# Recognition of an actinomycete immunity protein by a minibinder

The binder covers a surface of Immunity protein 51, from a polymorphic toxin system of Actinomycetes, that runs from polar and acidic strands across aromatic loops to a helix. Nothing here rests on binding measurements, since structures and outcomes alike are predicted.

Target sequence: MIFTIGGGEQPETVENVDAEVRFPDGSRWSATFFTLAEVGRLMANWARTGEYGGGRYFWCSDGVVVRDPGVESMTAVLAELHREGSLRDVLKRLEEPAG

Starting binder, 94 residues: SLFDLLVDSGLYDLTEEEAIEAIQKLARKYGYEIDEELLERIFGLEDPSYAEMFMSRVMSKVDRYAGSGMSPEEIRRVFRLRLAEARDYLERNQ

Here is the predicted structure of the unmutated complex.
């Protein structure tokens, strides 16, 4: 499990983070985790900037909206998605480069 | 890759102009033109923490997508989202 955390961010409190997951079967998956609070904040502010219909919608193709911040919470959500067989429906599968 | 080198060296070893030029060159490779004024504002912040986070988010995801053969359209969506976030951040932190 790799979370991309920038300077000034803490794993325990991140609300907006890219993740790469590799499972034992060799498959790799891309996810972008957002808290509901972070999505709401972005959409409200986009009303000023005009992005994403002025905040009328939020769209991220590998996006997962979670209630609680932090990588532990996001890891638990990921494990649940894996257990229920939902990865293909939710995350974006990454192909290995040729060679 | 060039992206990994820029991220590993951080903004400490590059001028603002060099960093701006590098990320714009990357965006143009996938058909995305970034507002140069926006980049100047991102990399011109007194505290470099946001610029470093922005570079990390964009470079990491683009590298994964390009390495996996994702379409240029999918890569442009990464830029679109992260630049929309940056514009919001700058509006709140002027």
């Amino acid at each position: 499990m790799i979370f991309t955390i920038g300077g000034g961010e803490q794993p325990e409190t991140v609300e907006n983070v890219d993740a790469e997951v590799r499972f034992p079967d060799g498959s790799r998956w891309s996810a972008t985790f957002f808290t509901l609070a972070e999505v709401g904040r972005l959409m409200a502010n986009w009303a000023r900037t005009g992005e994403y219909g002025g905040g009328r919608y939020f769209w991220c193709s590998d996006g997962v909206v979670v209630r609680d911040p932090g990588v532990e919470s996001m890891t638990a959500v990921l494990a649940e998605l894996h257990r229920e067989g939902s990865l293909r429906d939710v995350l974006k599968r990454l192909e290995e480069p040729a060679g | 890759s060039l992206f990994d080198l820029l991220v590993d060296s951080g903004l400490y070893d590059l001028t603002e102009e060099e960093a701006i030029e590098a990320i714009q060159k990357l965006a143009r490779k996938y058909g995305y033109e970034i507002d140069e004024e926006l980049l100047e504002r991102i990399f011109g912040l007194e505290d470099p923490s946001y610029a470093e986070m922005f570079m990390s988010r964009v470079m990491s995801k683009v590298d994964r997508y390009a390495g996996s053969g994702m379409s240029p359209e999918e890569i442009r969506r990464v830029f679109r989202l992260r630049l929309a976030e940056a514009r919001d951040y700058l509006e709140r932190n002027q």

Initially, the binder's helix 3 offers R57, K61 and R64 to the target's acidic E9, D18, E20 and D62. Its helix 4 rests L81 and A84 against target W46 and Y52. Each round alters the best design so far, called the incumbent.

## Round 1: R64L and R92F

With R64L in helix 3 and R92F in helix 4, predicted affinity is essentially unchanged. L64 gives up a salt bridge to target E20 and a hydrogen bond to T4, but lies against E20 and L94. F92 gains contact with target N45 and R48, so losses and gains may cancel. The starting design stays.

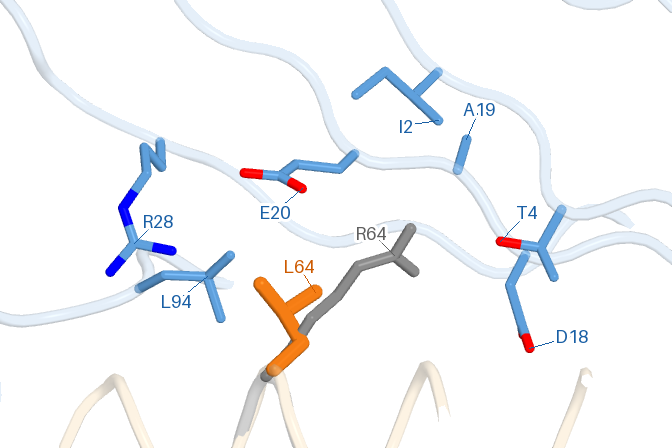
R64L, with the old side chain gray, the new one orange, and target residues including T4, E20 and L94 blue. Throughout, dashed lines are the polar contacts of just the one model drawn; the description keeps to bonds found in a majority of the models.

## Round 2: L6R and M53T

On substituting L6R in strand 1 and M53T in helix 3, predicted affinity rises sharply. Where leucine had no steady partner, R6 lies against target I2 and pairs its backbone with target F3. Binder D4 and L5 also engage, while T53 only grazes target G6 and E9, which methionine contacted. The new strand pairing is a plausible cause, though neither substitution is tested alone. Both carry forward.

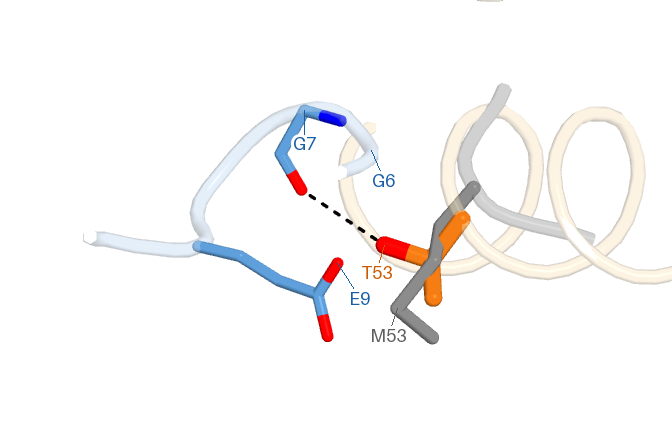
M53T beside target G6, G7 and E9.

## Round 3: S9Q

S9Q, in strand 1, comes out ahead in the prediction. Serine scarcely reaches target I5, whereas glutamine rests against I5 and G7 and hydrogen-bonds to the backbone of G6, G7 and E9. Its longer reach probably lets the amide secure this target loop. Q9 joins the incumbent.

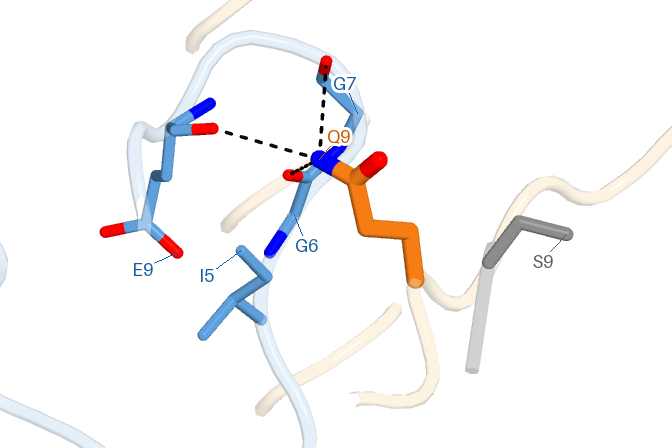
S9Q with target I5, G6, G7 and E9.

## Round 4: T53Y and D88E

With T53Y in helix 3 and D88E in helix 4, the modelled interaction gets much weaker. Y53 hydrogen-bonds to the target's N16 backbone, but binder Q9 loses bonds to the nearby loop and R57 loses its salt bridge. E88 touches target L42 and N45 without aspartate's hydrogen bond to N45. Crowding by tyrosine or the longer acid could be responsible, and neither is kept.

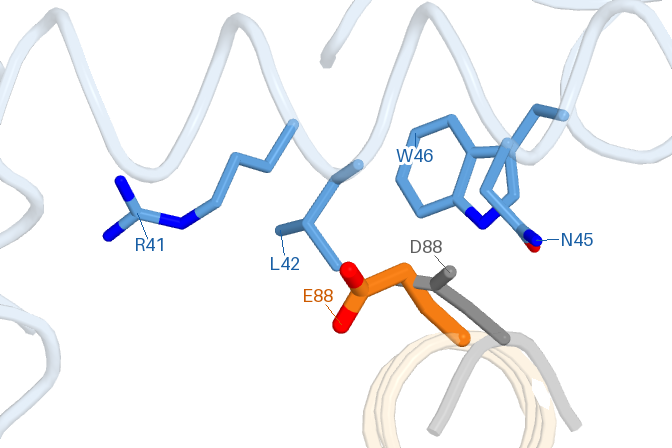
D88E near target L42, N45 and W46.

## Round 5: L5Y and E52S

L5Y in strand 1 and E52S in helix 3 leave predicted affinity about level. Y5 keeps leucine's contacts with target F3 and V71 and adds M1, E72 and T75. S52 hydrogen-bonds to the target's G7 backbone. Losses at binder S60 and S68 may offset these gains, and the incumbent stands.

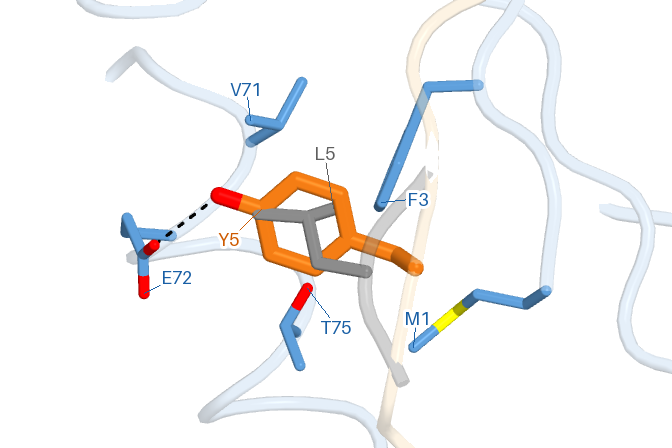
L5Y among target M1, F3, V71, E72 and T75.

## Round 6: F3V

After F3V, in the binder's N-terminal loop, predicted affinity falls. Phenylalanine sits against L78, A79 and H82 on a target helix, while valine merely brushes M1 and T75. The smaller side chain appears too short for this largely hydrophobic patch, so phenylalanine stays.

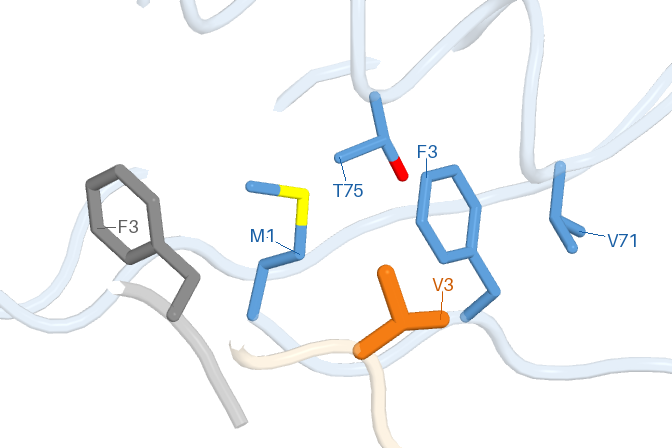
F3V near target M1, F3, V71 and T75, with the old binder laid onto the new pose.

## Round 7: E74I

The helix 4 substitution E74I comes out behind in the prediction. Isoleucine still touches target K92 but cannot reproduce glutamate's salt bridge. That charge pair seems to matter, even though binder K61 gains a bridge to target D18. E74 is retained.

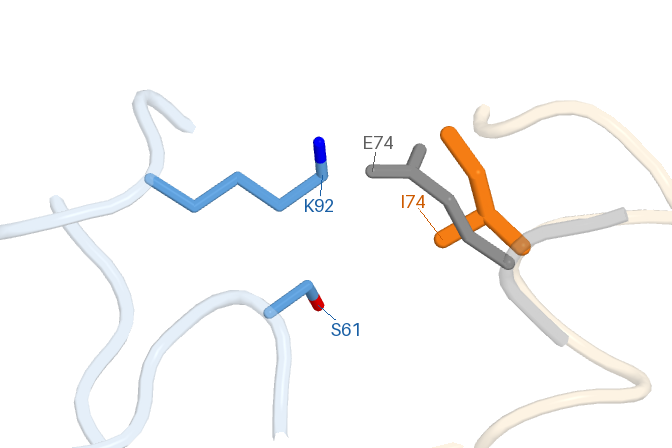
E74I beside target S61 and K92.

## Round 8: G69L and L81I

When the loop substitution G69L accompanies L81I in helix 4, predicted affinity falls steeply. In the incumbent, G69 hardly meets target E95, while L81 nestles against target W46, Y52 and C60. The variant cannot be placed reliably, so its contacts offer no explanation. Lost loop flexibility or a poor fit of the β-branched isoleucine is conceivable. Both are dropped.

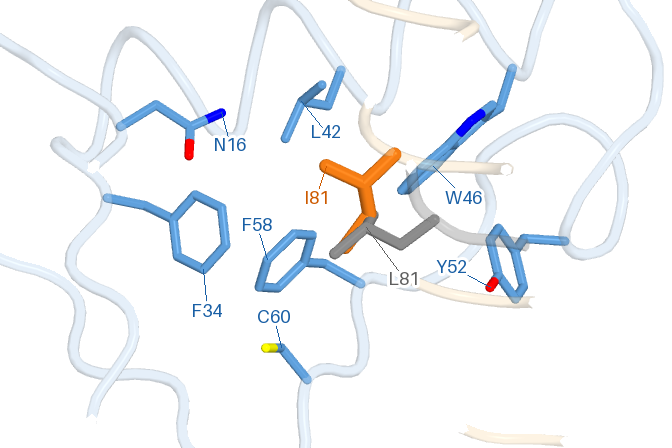
L81I with target W46, Y52 and C60.

## Round 9: Y65W and E85I

Together, Y65W in helix 3 and E85I in helix 4 come out far behind in the prediction. W65 exchanges a hydrogen bond to target E20 for one to S30. I85 contacts target F34 and L42 but forfeits the hydrogen bond to N16, and binder Q9 also loses bonds. Either substitution could be disturbing the polar network, and the incumbent remains.

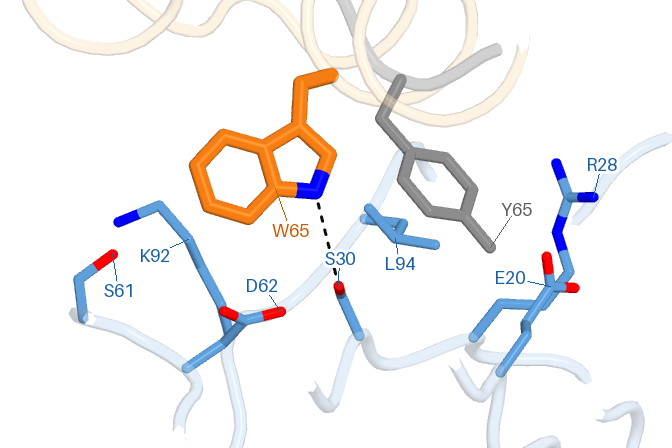
Y65W among target E20, S30, D62, K92 and L94.

## Round 10: G10W and R57I

G10W, just after strand 1, and R57I in helix 3 make the modelled interaction far weaker. W10 loses glycine's backbone bond to target I5 and finds no lasting partner. I57 loses both the salt bridge to target E9 and the bond to the N16 backbone. Both losses plausibly contribute, and neither substitution is kept.

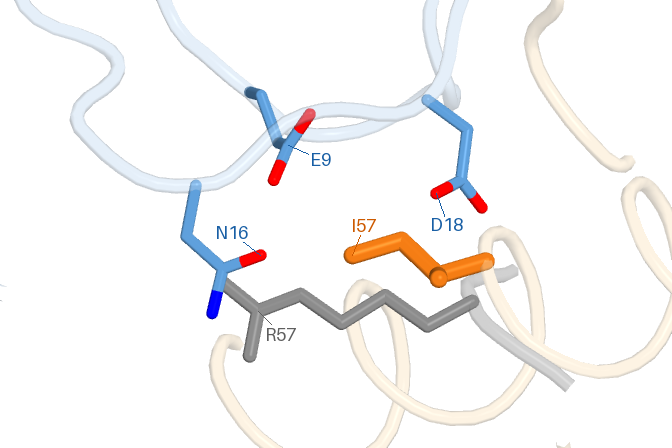
R57I near target E9, N16 and D18.

## Round 11: L81V and R82H

With L81V and R82H, neighbours in helix 4, predicted affinity falls a long way. The incumbent's L81 fits against the target's aromatic patch, and R82 engages target N16 and D18. No trustworthy arrangement emerges for the variant, so blaming the shorter side chains is conjecture. The incumbent is unchanged.

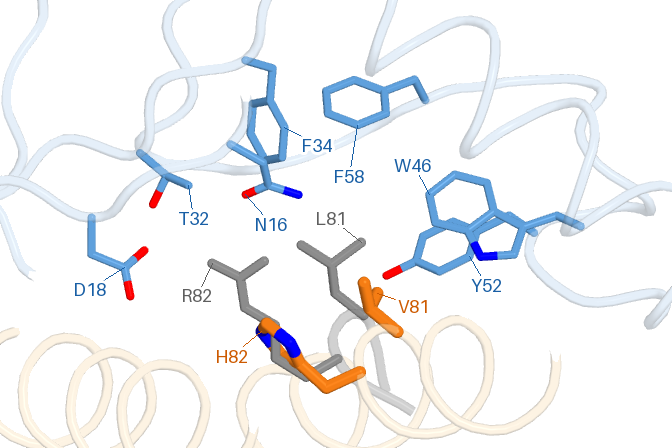
L81V and R82H with target N16, D18, W46 and Y52.

## Round 12: G10L and D88S

Pairing G10L in the loop with D88S in helix 4 makes the modelled interaction stronger. Unlike tryptophan, L10 preserves the backbone bond to target I5, and it adds contact with T4. S88 keeps the hydrogen bond to target N45 that glutamate lost, while binder L2 and F3 gain contacts. Added packing around these preserved bonds may explain the gain. Both substitutions carry forward.

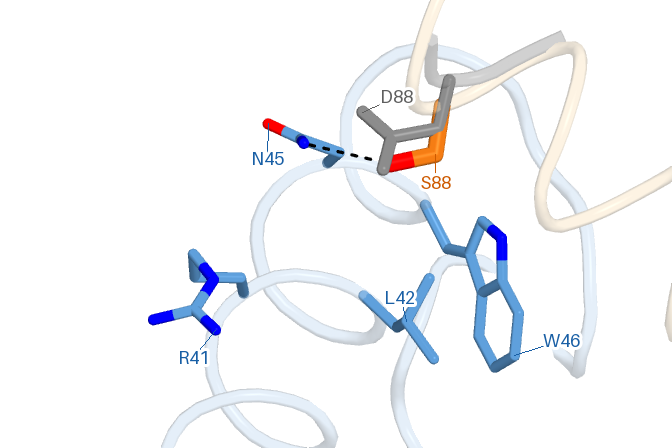
D88S beside target L42, N45 and W46.

## Round 13: D4N and R57Q

The N-terminal D4N, combined with R57Q in helix 3, comes out behind in the prediction. N4 retains the backbone bond to target M1, although binder L2 loses contacts. Q57 still bonds to the target's N16 backbone but has no charge to pair with E9. As with isoleucine, the missing salt bridge is a likely cost. Neither is adopted.

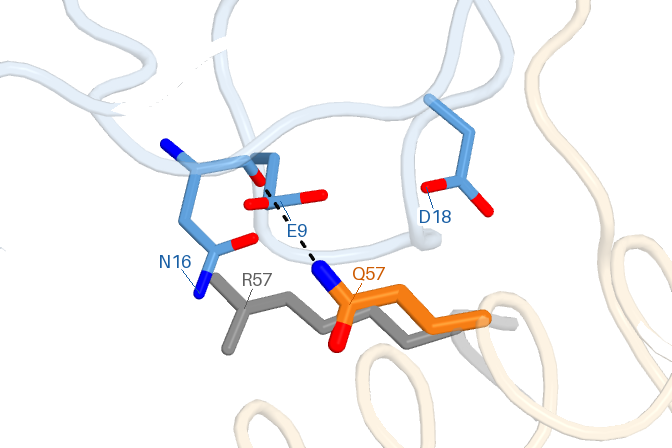
R57Q with target E9, N16 and D18.

## Round 14: F3I and R6I

With F3I in the N-terminal loop and R6I in strand 1, the modelled interaction gets weaker. I6 reproduces arginine's backbone pairing and its contact with target I2. I3, however, leaves target L78, A79, H82 and L87, and binder L2 loosens too. The parallel with F3V points to position 3. The incumbent holds.

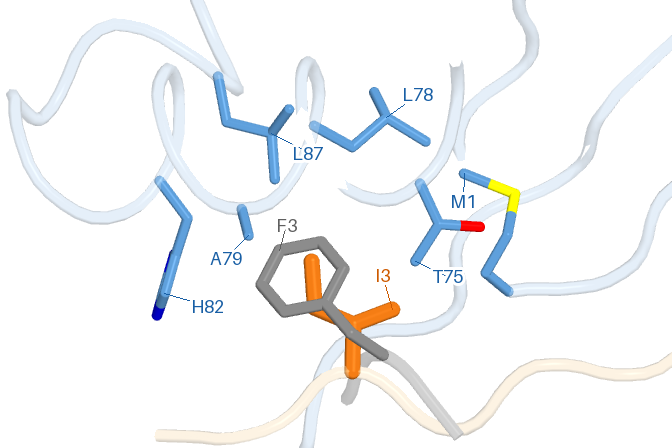
F3I near target T75, L78, A79, H82 and L87.

## Round 15: L5P and S60P

After L5P in strand 1 and S60P in helix 3, predicted affinity rises. P5 keeps target F3 but loses V71, while P60 loses a hydrogen bond to target D18 and only skims T4. These local contacts do not explain the result. Proline's rigidity may help position other residues, since binder F3, L10 and S56 all gain contacts. Both prolines enter the incumbent.

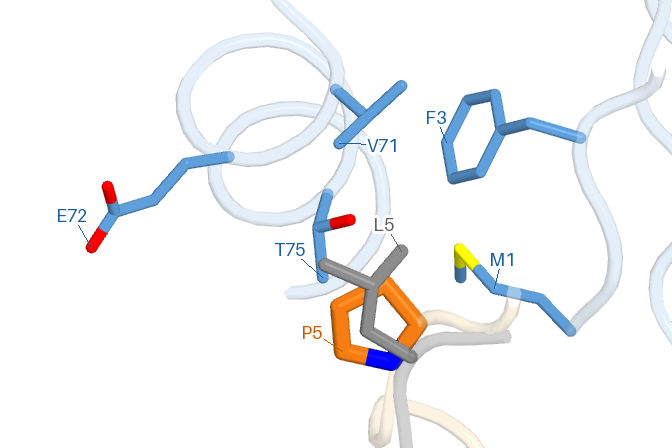
L5P beside target M1, F3 and V71.

## Round 16: F3L

F3L, in the N-terminal loop, leaves the modelled interaction about as strong. Leucine loses target L87 but still reaches M1, L78, A79 and H82. Set beside valine and isoleucine, this suggests that reach and shape matter more than aromaticity. The incumbent keeps phenylalanine.

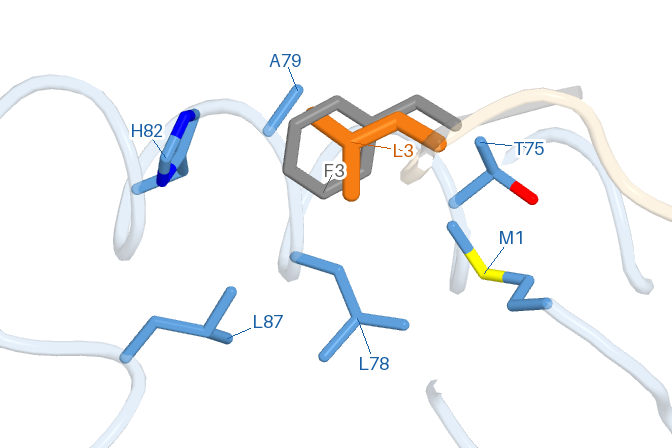
F3L among target M1, L78, A79, H82 and L87.

## Round 17: D8P and E85I

D8P in strand 1, with E85I in helix 4, comes out far behind in the prediction. Proline has no amide hydrogen, and aspartate's backbone pairing with target F3 and I5 disappears. I85 again loses the bond to target N16, and the binder shifts position. Because E85I also appears in round 9, proline cannot take sole blame. Both are rejected.

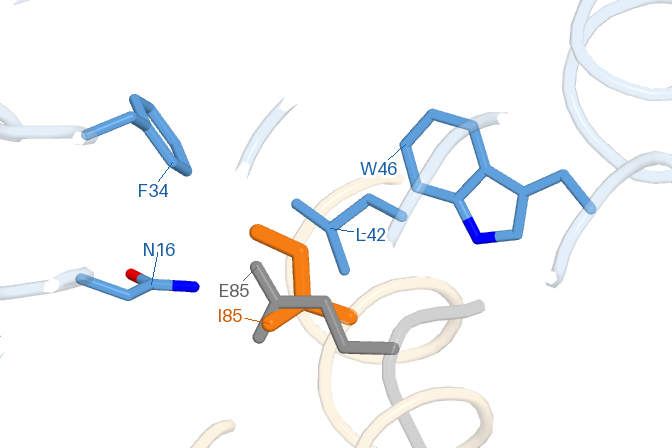
E85I with target N16, F34, L42 and W46.

## The resulting design

The best design is that of round 15, which carries L5P, L6R, S9Q, G10L, M53T, S60P and D88S. It comes out far ahead of the start in the prediction, with a confidently modelled interface.

Final sequence: SLFDPRVDQLLYDLTEEEAIEAIQKLARKYGYEIDEELLERIFGLEDPSYAETFMSRVMPKVDRYAGSGMSPEEIRRVFRLRLAEARSYLERNQ

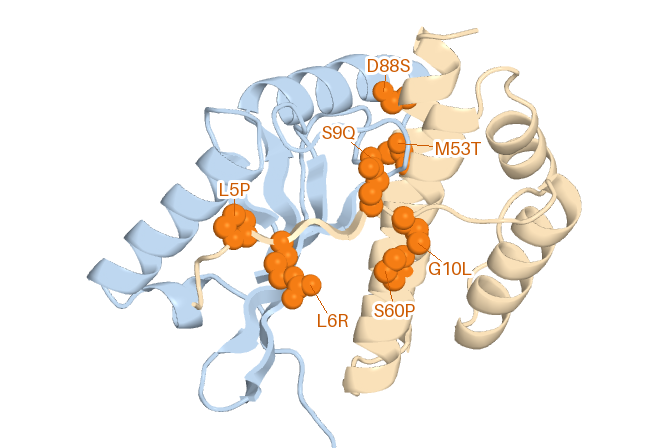
The whole final complex, with the target pale blue, the binder pale orange and side chains that differ from the start as orange spheres.

## What this target wants from a binder

The predictions favor a binder strand that pairs with the target's N-terminal strand, through backbone bonds at binder positions 6, 8 and 10. Beside it, they favor glutamine at 9 for the target's glycine-rich loop, and phenylalanine or leucine at 3 for the helical patch. Valine or isoleucine at 3 is best avoided, as are, less certainly, proline at 8 and tryptophan at 10. Proline is accommodated at 5 and 60.

Along the binder's helices, the predictions favor complementary charges, with R57 facing target E9 and E74 facing target K92. Paired substitutions give more tentative support to leucine at 81 against target W46 and Y52, R82 and E85 around target N16, tyrosine at 65, a small residue at 53, and a short hydrogen-bonding side chain at 88. No variant that trades a salt bridge for a hydrophobic side chain comes out ahead in the prediction.